# Mutations in a nanobody directed at a *Clostridium perfringens* DUF4391 protein

The target was a DUF4391 domain-containing protein from *Clostridium perfringens*.

Target sequence: MDIKEVLDLPVKSVVNKKLPKNQIQGKVDKKSSDILTKDVEGIYIYSVLNKSTSNIMPYQNEDFNISEVMVLEVKLREIKNINTIRKIFHNIIPNPIILVLSYEGKIEISVGMKRLNKNDSMKVILGDIVLTKFIDLVNTESYEKKFLEQIKITSLPQLNLYELYKSLENHIVLTKFFEVVDDYIVGVDKIDKALELLNKYEKFEEEINTYEKNKKAEANFGRQMEWHVKIKKLEKKLDSLKEEMKGLC

Starting nanobody, numbered sequentially along the chain: QVQLVESGGGLVQPGGSLRLSCAASGRGLNLYSINWVRQPPGKGLEWVSGISWSLGITTYADSVEGRFTIIRDNDKKMVYLQMTSLKTEDTAVYYCAKGAFRAEVSDLDYEGQGTQVTVSS

Structure prediction before any mutation:
């Protein structure tokens, strides 16, 4: 399955133009350039989403200037420097991108929202990059199929490119459902609630990890048991959250 | 706002060379592609060449590929069109325009008055 089918890209938006590595390598330091030579097989501007190609309006105000979203496919030879490669592409392209890293029949999808830099008219501010784990396109899990169906361009908000990109960002964050409940949400109206529940789940999980460390470091058996009781109370809250999360699937 | 001003046109003989300049200014210039578009006498607008500002990715119409080179100078905020092996059919008013990568001619933004290129014996 290719990127056009995965994302259901508008035909008019598909470019699939190979980007010579040397055009990127001239914009990065030597270490990053060597990584691109060694680890990257090919770079493709797969698609460009803008008003002309998708009939999706730009979003422009004092904080954002989003007139196009590029779908960039990077075919990898190796994945050991994948974090560096992801950052290179999100940083050197000032427009928002949908970055698809492919390796041996698997894909990682990442996005990073960009804001205008009010102090430098030729720069943007890259927000947090959110990413999926690798999804095996040959052996796709049922919950991964639910996710992929909902990130097709036609399934995302069509009002403007900001809403489209933000909804995609939210879906990528919500792929944590795969690990927590072995399922995925259905319906755009579930996104806000799902994000709320996931945030609570992660906060309780962090507290449990802290309490586990405290318990492990405790020499007094009575105090170990106090930590154990606290952990068990939080685990019951997590179980309740998991049931609520399953109810959105 | 991005502003674009063309210059460098003139009269040249067939087979000759000419370099057009596009001076760019304004906020958010790095978010756009810069394109050369031309209007031959009595005809509509025709896309010639484009370059992404940030990446320097170049594209050319079939009719000019191999003869024209689009060049970017980010430091000077200039885009050039180096024209060689000019033909009489290259006679047109040339405009530089901003837009998204691979935007259609109708979706490009034009701000300058253009620069005339005349190729004749």
């Amino acid at each position: 399955m290719d990127i056009k089918e995965v994302l259901d890209l508008p035909v008019k938006s598909v470019v699939n133009k190979k980007l010579p590595k040397n055009q990127i390598q001239g914009k990065v330091d030597k270490k990053s350039s060597d990584i691109l030579t060694k680890d990257v097989e090919g770079i493709y501007i797969y698609s460009v989403l803008n008003k002309s190609t998708s009939n999706i309006m730009p979003y422009q105000n004092e904080d954002f200037n989003i007139s196009e979203v590029m779908v960039l496919e990077v075919k990898l030879r190796e994945i050991k420097n994948i974090n560096t490669i992801r950052k290179i592409f999100h940083n050197i392209i000032p427009n928002p991108i949908i970055l698809v890293l492919s390796y041996e029949g698997k894909i990682e999808i990442s996005v990073g929202m960009k804001r205008l830099n009010k102090n430098d008219s030729m720069k943007v501010i890259l927000g947090d990059i959110v990413l999926t784990k690798f999804i095996d396109l040959v052996n796709t899990e049922s919950y991964e199929k639910k996710f992929l169906e909902q990130i097709k361009i036609t399934s995302l908000p069509q009002l403007n490119l900001y809403e489209l990109y933000k909804s995609l960002e939210n879906h990528i964050v919500l792929t944590k459902f795969f690990e927590v409940v072995d399922d995925y949400i259905v319906g755009v109206d579930k996104i806000d609630k799902a994000l709320e529940l996931l945030n609570k789940y992660e906060k309780f999980e962090e507290e449990i990890n802290t309490y586990e460390k405290n318990k492990k470091a405790e020499a007094n058996f009575g105090r170990q048991m106090e930590w154990h009781v606290k952990i068990k109370k939080l685990e019951k809250k997590l179980d309740s959250l998991k049931e609520e999360m399953k109810g959105l699937c | 706002q991005v502003q674009l001003v063309e210059s460098g046109g003139g009269l040249v003989q067939p087979g000759g060379s000419l370099r057009l300049s596009c001076a760019a200014s304004g906020r958010g210039l790095n978010l756009y592609s810069i394109n050369w578009v031309r209007q031959p006498p009595g005809k509509g607008l025709e896309w010639v060449s484009g370059i992404s500002w940030s990446l320097g990715i170049t594209t050319y119409a079939d009719s000019v590929e191999g003869r024209f080179t689009i060049i970017r100078d980010n430091d000077k905020k200039m885009v050039y069109l180096q024209m060689t092996s000019l033909k009489t059919e290259d006679t047109a008013v040339y405009y530089c325009a901003k837009g998204a990568f691979r935007a259609e001619v109708s979706d490009l933004d034009y701000e300058g008055q253009g620069t005339q290129v005349t190729v004749s014996s």

All complexes were modeled, and the binding outcomes drawn from them were predictions rather than measurements.

## Round 1: Y32N/A100R

The Y32N/A100R mutant was predicted to be affinity-reducing. In the starting binder, Tyr32 hydrogen-bonded to target Asn65, and Ala100 rested against target Asn50 and Glu68. The mutant could not be placed reliably on the target, and neither mutation could be blamed individually. The starting design remained the reference.

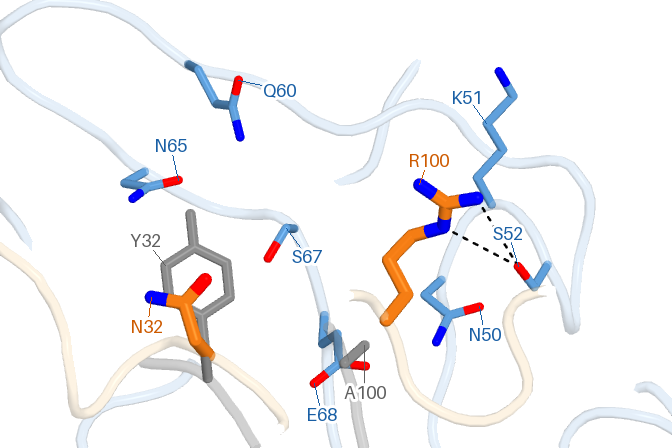
Y32N/A100R with target residues including Asn50, Asn65 and Glu68, showing old side chains in gray, new ones in orange and target residues in blue. These views use one predicted model apiece and draw its polar contacts as dashes; the text goes by what most predictions agree on, which may be fewer bonds.

## Round 2: A100G

For A100G, the prediction was that binding improved. Removing the methyl group left binder Gly100 only grazing target Asn50 and Glu68. Reduced contact did not itself explain the gain, although glycine may have eased crowding or freed the loop backbone. This design became the reference.

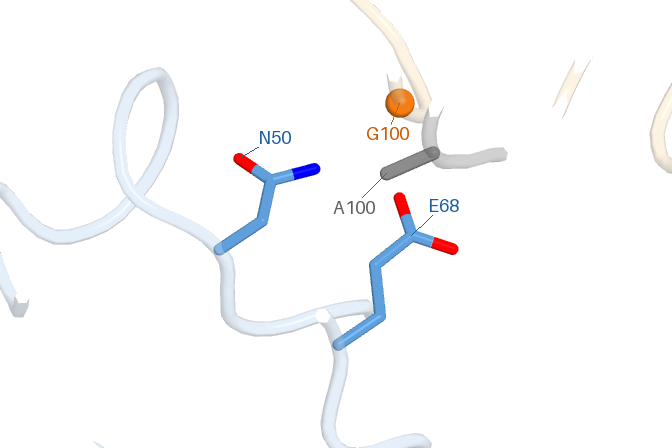
A100G with target Asn50 and Glu68.

## Round 3: R27Y

The R27Y variant was predicted to engage the target less strongly than the reference did. Binder Arg27 had touched target Ser121 and hydrogen-bonded to the Asn117 backbone. Tyrosine kept the Ser121 contact but lay against target Lys118 and bonded to that backbone instead. Despite new contacts nearby, binder Leu55 and Ile57 left target Ile45, and binder Asp107 lost its salt bridge to target Lys51. These losses may have outweighed the gains, and Arg27 was retained.

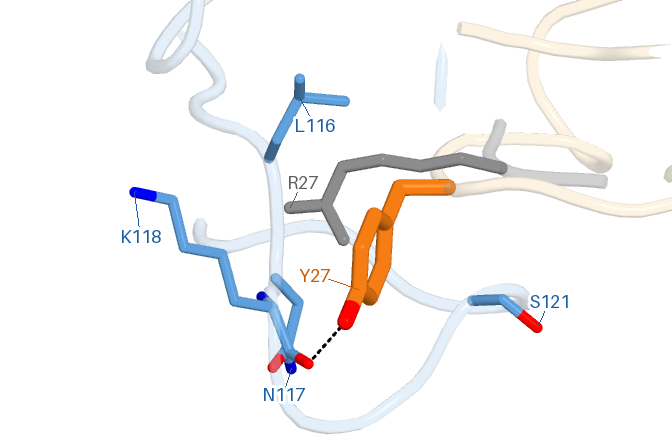
R27Y with target Leu116, Asn117, Lys118 and Ser121.

## Round 4: Y32L

As a result of Y32L, predicted affinity decreased. In the reference, binder Tyr32 hydrogen-bonded to target Gln60 and Asn65. Leucine, shorter and without a hydroxyl, made no stable contact, suggesting that these amides needed a polar partner with sufficient reach. Tyr32 stayed.

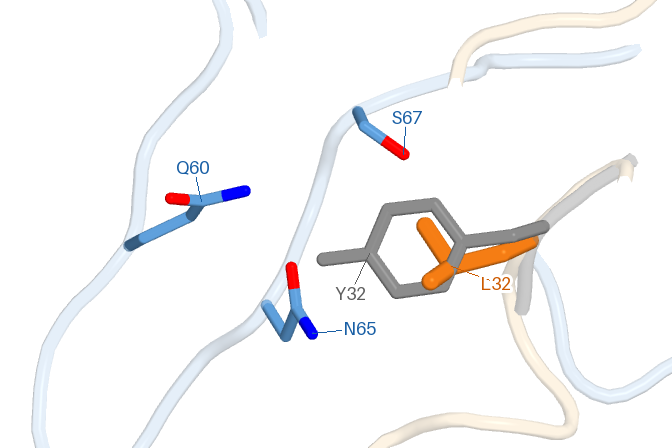
Y32L with target Gln60, Asn65 and Ser67.

## Round 5: R102Y

Mutant R102Y showed enhanced target binding in the model. Binder Arg102 had hydrogen-bonded to the backbone of target Val14, whereas tyrosine lay against target Val15 and Lys17. The ring probably suited the valine and the hydrocarbon stretch of the lysine. Elsewhere, binder Ile57 traded target Ile45 for Leu19, binder Leu55 also left Ile45, and binder Arg27 lost its bond to target Asn117. R102Y joined A100G in the reference.

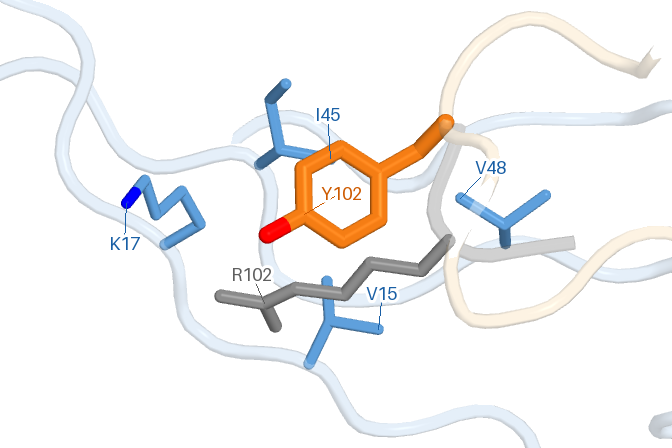
R102Y with target Val15, Lys17, Ile45 and Val48, the old binder overlaid on the new pose.

## Round 6: W53Y

The prediction classed W53Y as affinity-reducing. Binder Trp53 had contacted target Met122. Tyrosine instead hydrogen-bonded to target Glu68 and met Ile93, Pro94 and Asn95, while binder Asn30 lost contact with Pro94. Other binder residues also gained contacts, so the decline had no clear structural explanation. The mutation was dropped.

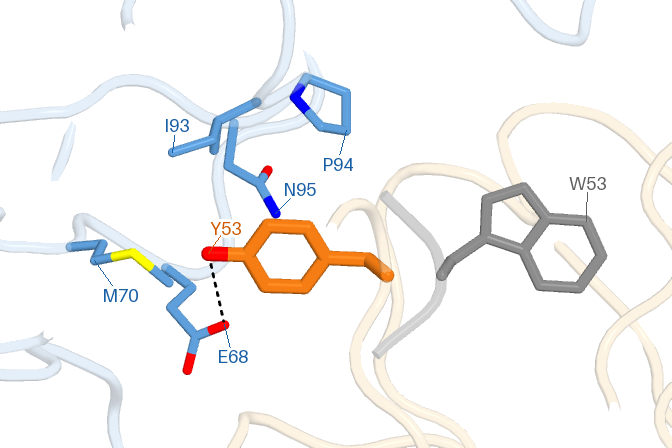
W53Y with target Glu68, Met70, Ile93, Pro94 and Asn95, the old binder overlaid on the new pose.

## Round 7: L55I

With L55I, predicted binding held roughly steady. Binder Leu55 had packed against Ile24 and Lys27 on a target helix, while isoleucine only brushed target Gln23, Lys27 and Ile45. New contacts from binder Ile57 to target Ile45 and from binder Glu104 to target Ser52 may have compensated. The reference kept Leu55.

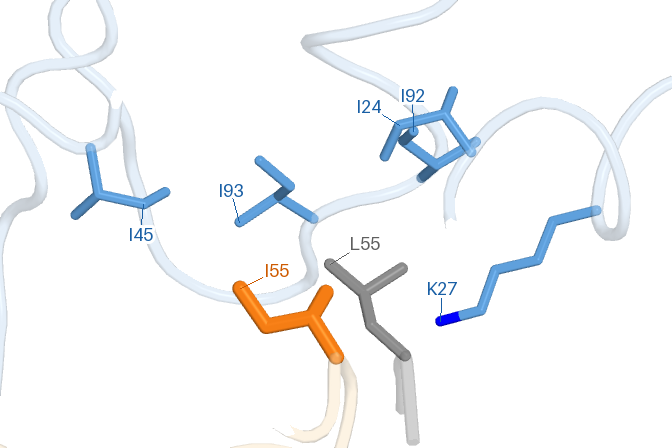
L55I with target residues including Ile24, Lys27 and Ile45.

## Round 8: L29D/S54E

The L29D/S54E variant was predicted to bind far less strongly than the reference. Binder Leu29 had rested on target Met122, while binder Ser54 touched target Pro94 and made a backbone hydrogen bond to target Lys27. No dependable pose emerged for the mutant. Placing carboxylates beside nonpolar methionine and proline was plausibly costly, but the two effects were not separated. Both mutations were discarded.

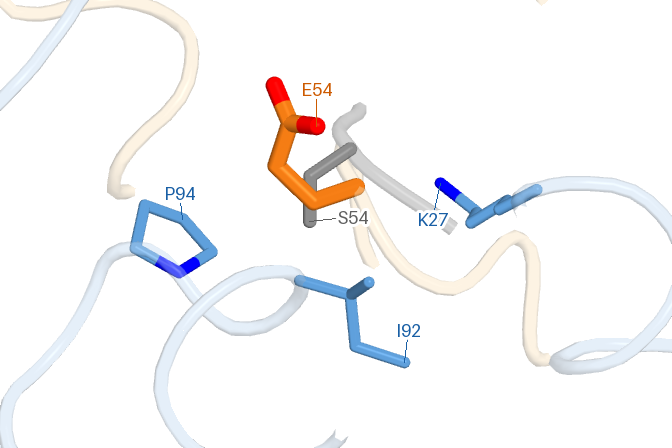
S54E with target Lys27, Ile92 and Pro94.

## Round 9: L55M/G100Y

L55M/G100Y resulted in lower computed affinity. Binder Met55 contacted target Ile93 in place of Ile24 and Lys27. Binder Tyr100 spread across target Asn50, Lys51, Ser67 and Glu68, where glycine had only skimmed Glu68. Lost helix packing or added bulk in the binder loop could have been responsible. The reference was unchanged.

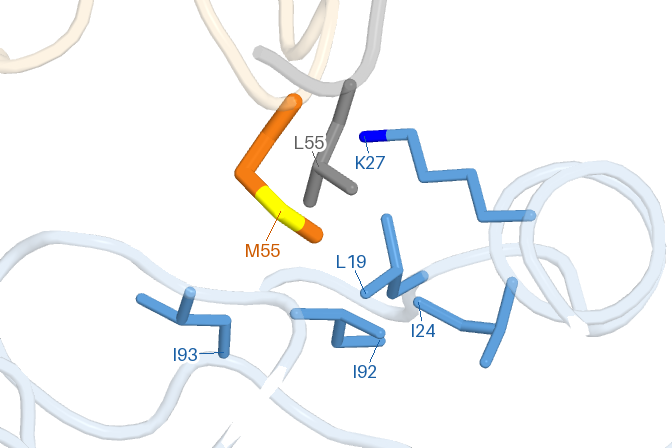
L55M with target residues including Ile24, Lys27 and Ile93.

## Round 10: N30A/L55Y

Mutant N30A/L55Y showed diminished binding in the prediction. Binder Ala30 still touched target Pro94 and Met122 but lacked the asparagine's hydrogen bond to the Met122 backbone. Backbone bonding to target Ser121 moved from binder Gly28 to Leu29 and Ala30, and binder Leu31 lost its bond to target Asn95. Like methionine, binder Tyr55 exchanged target Ile24 and Lys27 for Ile93. Either mutation could have contributed, and neither was kept.

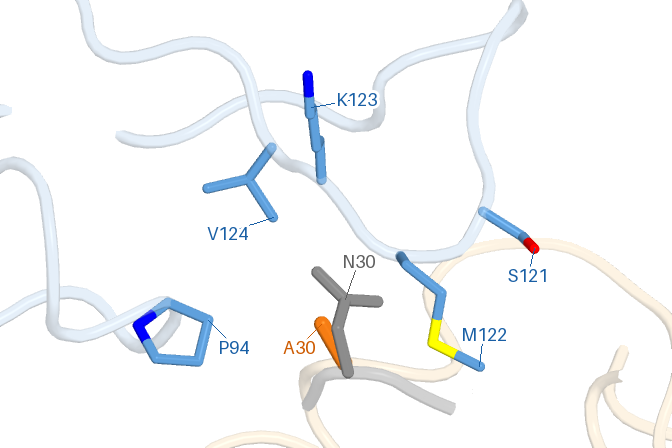
N30A with target residues including Pro94, Ser121 and Met122.

## Round 11: I57W/F101W

The I57W/F101W mutant was predicted to be affinity-enhancing. Binder Ile57 had touched only target Leu19, whereas tryptophan also covered target Lys17, Pro20, Gln23 and Ile45. Binder Trp101 preserved the phenylalanine's backbone hydrogen bond to target Glu68 and its contact with Met70, and extended to target Ile45, Ile93 and Pro94.

Binder Leu55 and Tyr102 gained target Gln23 and Ile45, respectively, while binder Asn30 left Pro94. The larger rings probably buried more nonpolar surface, although their separate contributions were unknown. Both entered the reference.

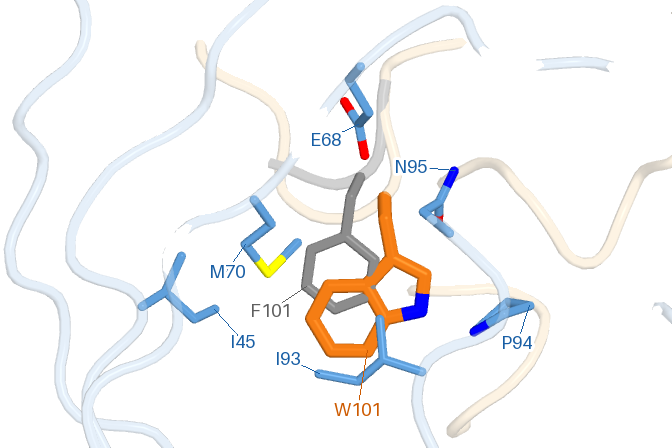
F101W with target residues including Ile45, Glu68, Met70, Ile93 and Pro94.

## Round 12: S33A

For S33A, modeled binding deteriorated. Neither serine nor alanine at binder position 33 contacted the target consistently. Binder Leu55 lost target Gln23, while binder Tyr102 and Asp107 gained packing against target Val48 and Ser52, respectively. These shifts left the result unexplained, though the hydroxyl may have supported the binder's own loop. Ser33 was retained.

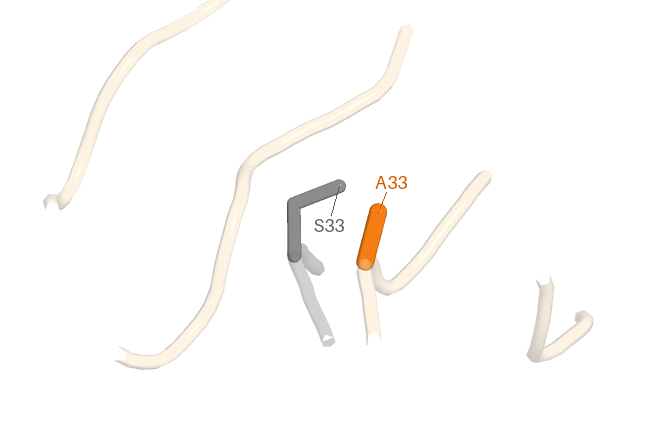
S33A, with no target residue near enough to be drawn.

## Round 13: R27Y/G100K

The R27Y/G100K variant was computed to engage the target less strongly than the reference did. In a shifted pose, binder position 27 contacted target Leu116 rather than Ser121, and binder Lys100 formed a salt bridge with target Glu68, which glycine had scarcely reached. Other polar contacts appeared, but binder Leu31 lost its bond to target Asn95, and binder Leu55 left target Gln23 and Ile24. Because R27Y alone had been unfavorable earlier, the decline could not be assigned to lysine. Neither mutation was carried forward.

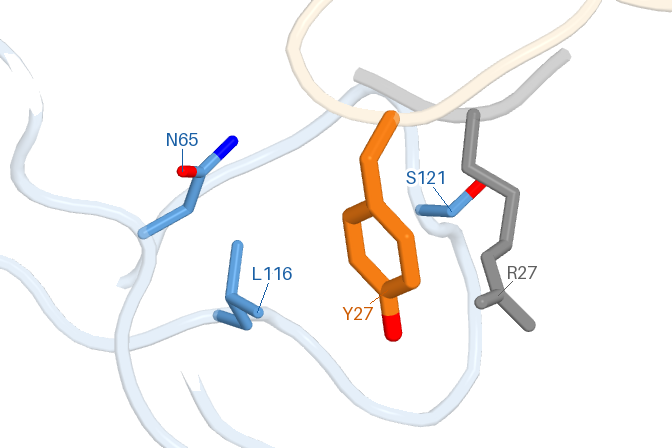
R27Y with target Asn65, Leu116 and Ser121.

## Round 14: Y32Q/Y102W

As a result of Y32Q/Y102W, predicted affinity fell sharply. Binder Gln32, although polar, did not reproduce the tyrosine's hydrogen bond to target Asn65. Binder Trp102 kept target Val15 but lost Lys17 and Ile45. Binder Gly28 also lost its bond to target Ser121, and binder Leu55 exchanged target Gln23 and Ile24 for Ile93. Both mutated sites gave up contacts, so both may have contributed. The reference stood.

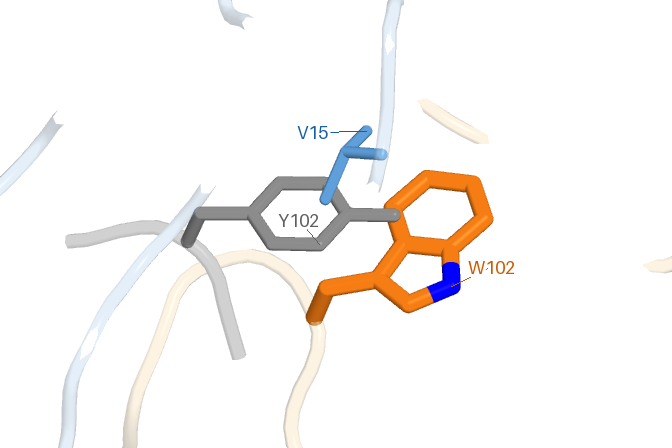
Y102W with target Val15, the old binder overlaid on the new pose.

## Final design: I57W/A100G/F101W/R102Y

The best design came from round 11. It was predicted to bind far better than the starting nanobody, with moderate confidence in the modeled interface.

Final sequence: QVQLVESGGGLVQPGGSLRLSCAASGRGLNLYSINWVRQPPGKGLEWVSGISWSLGWTTYADSVEGRFTIIRDNDKKMVYLQMTSLKTEDTAVYYCAKGGWYAEVSDLDYEGQGTQVTVSS

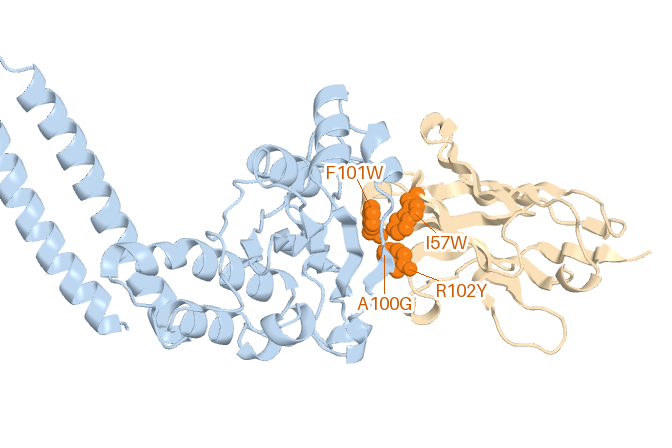
The whole final complex, with the target in pale blue, the binder in pale orange and side chains differing from the start as orange spheres.

The predictions favored aromatic side chains around target Ile45: binder Trp57 toward target Leu19 and Pro20, binder Trp101 against target Met70, Ile93 and Pro94, and binder Tyr102 over target Val15 and Lys17. The tryptophans were tested only together. At binder position 100, glycine was preferred to alanine.

The favored design also kept binder Tyr32 as a hydrogen-bonding partner for target Asn65, and a branched aliphatic residue at binder position 55, where leucine and isoleucine fared similarly. Binder residues 27 to 31 and Trp53 held the target loops around Pro94 and Met122 through packing and backbone hydrogen bonds.

The predictions disfavored R27Y, Y32L, S33A and W53Y individually. Evidence from paired mutations alone argued against acidic residues at binder positions 29 and 54, large residues at 100, methionine or tyrosine at 55, alanine at 30, and Y32Q/Y102W. Added contacts, even salt bridges, did not reliably raise predicted affinity.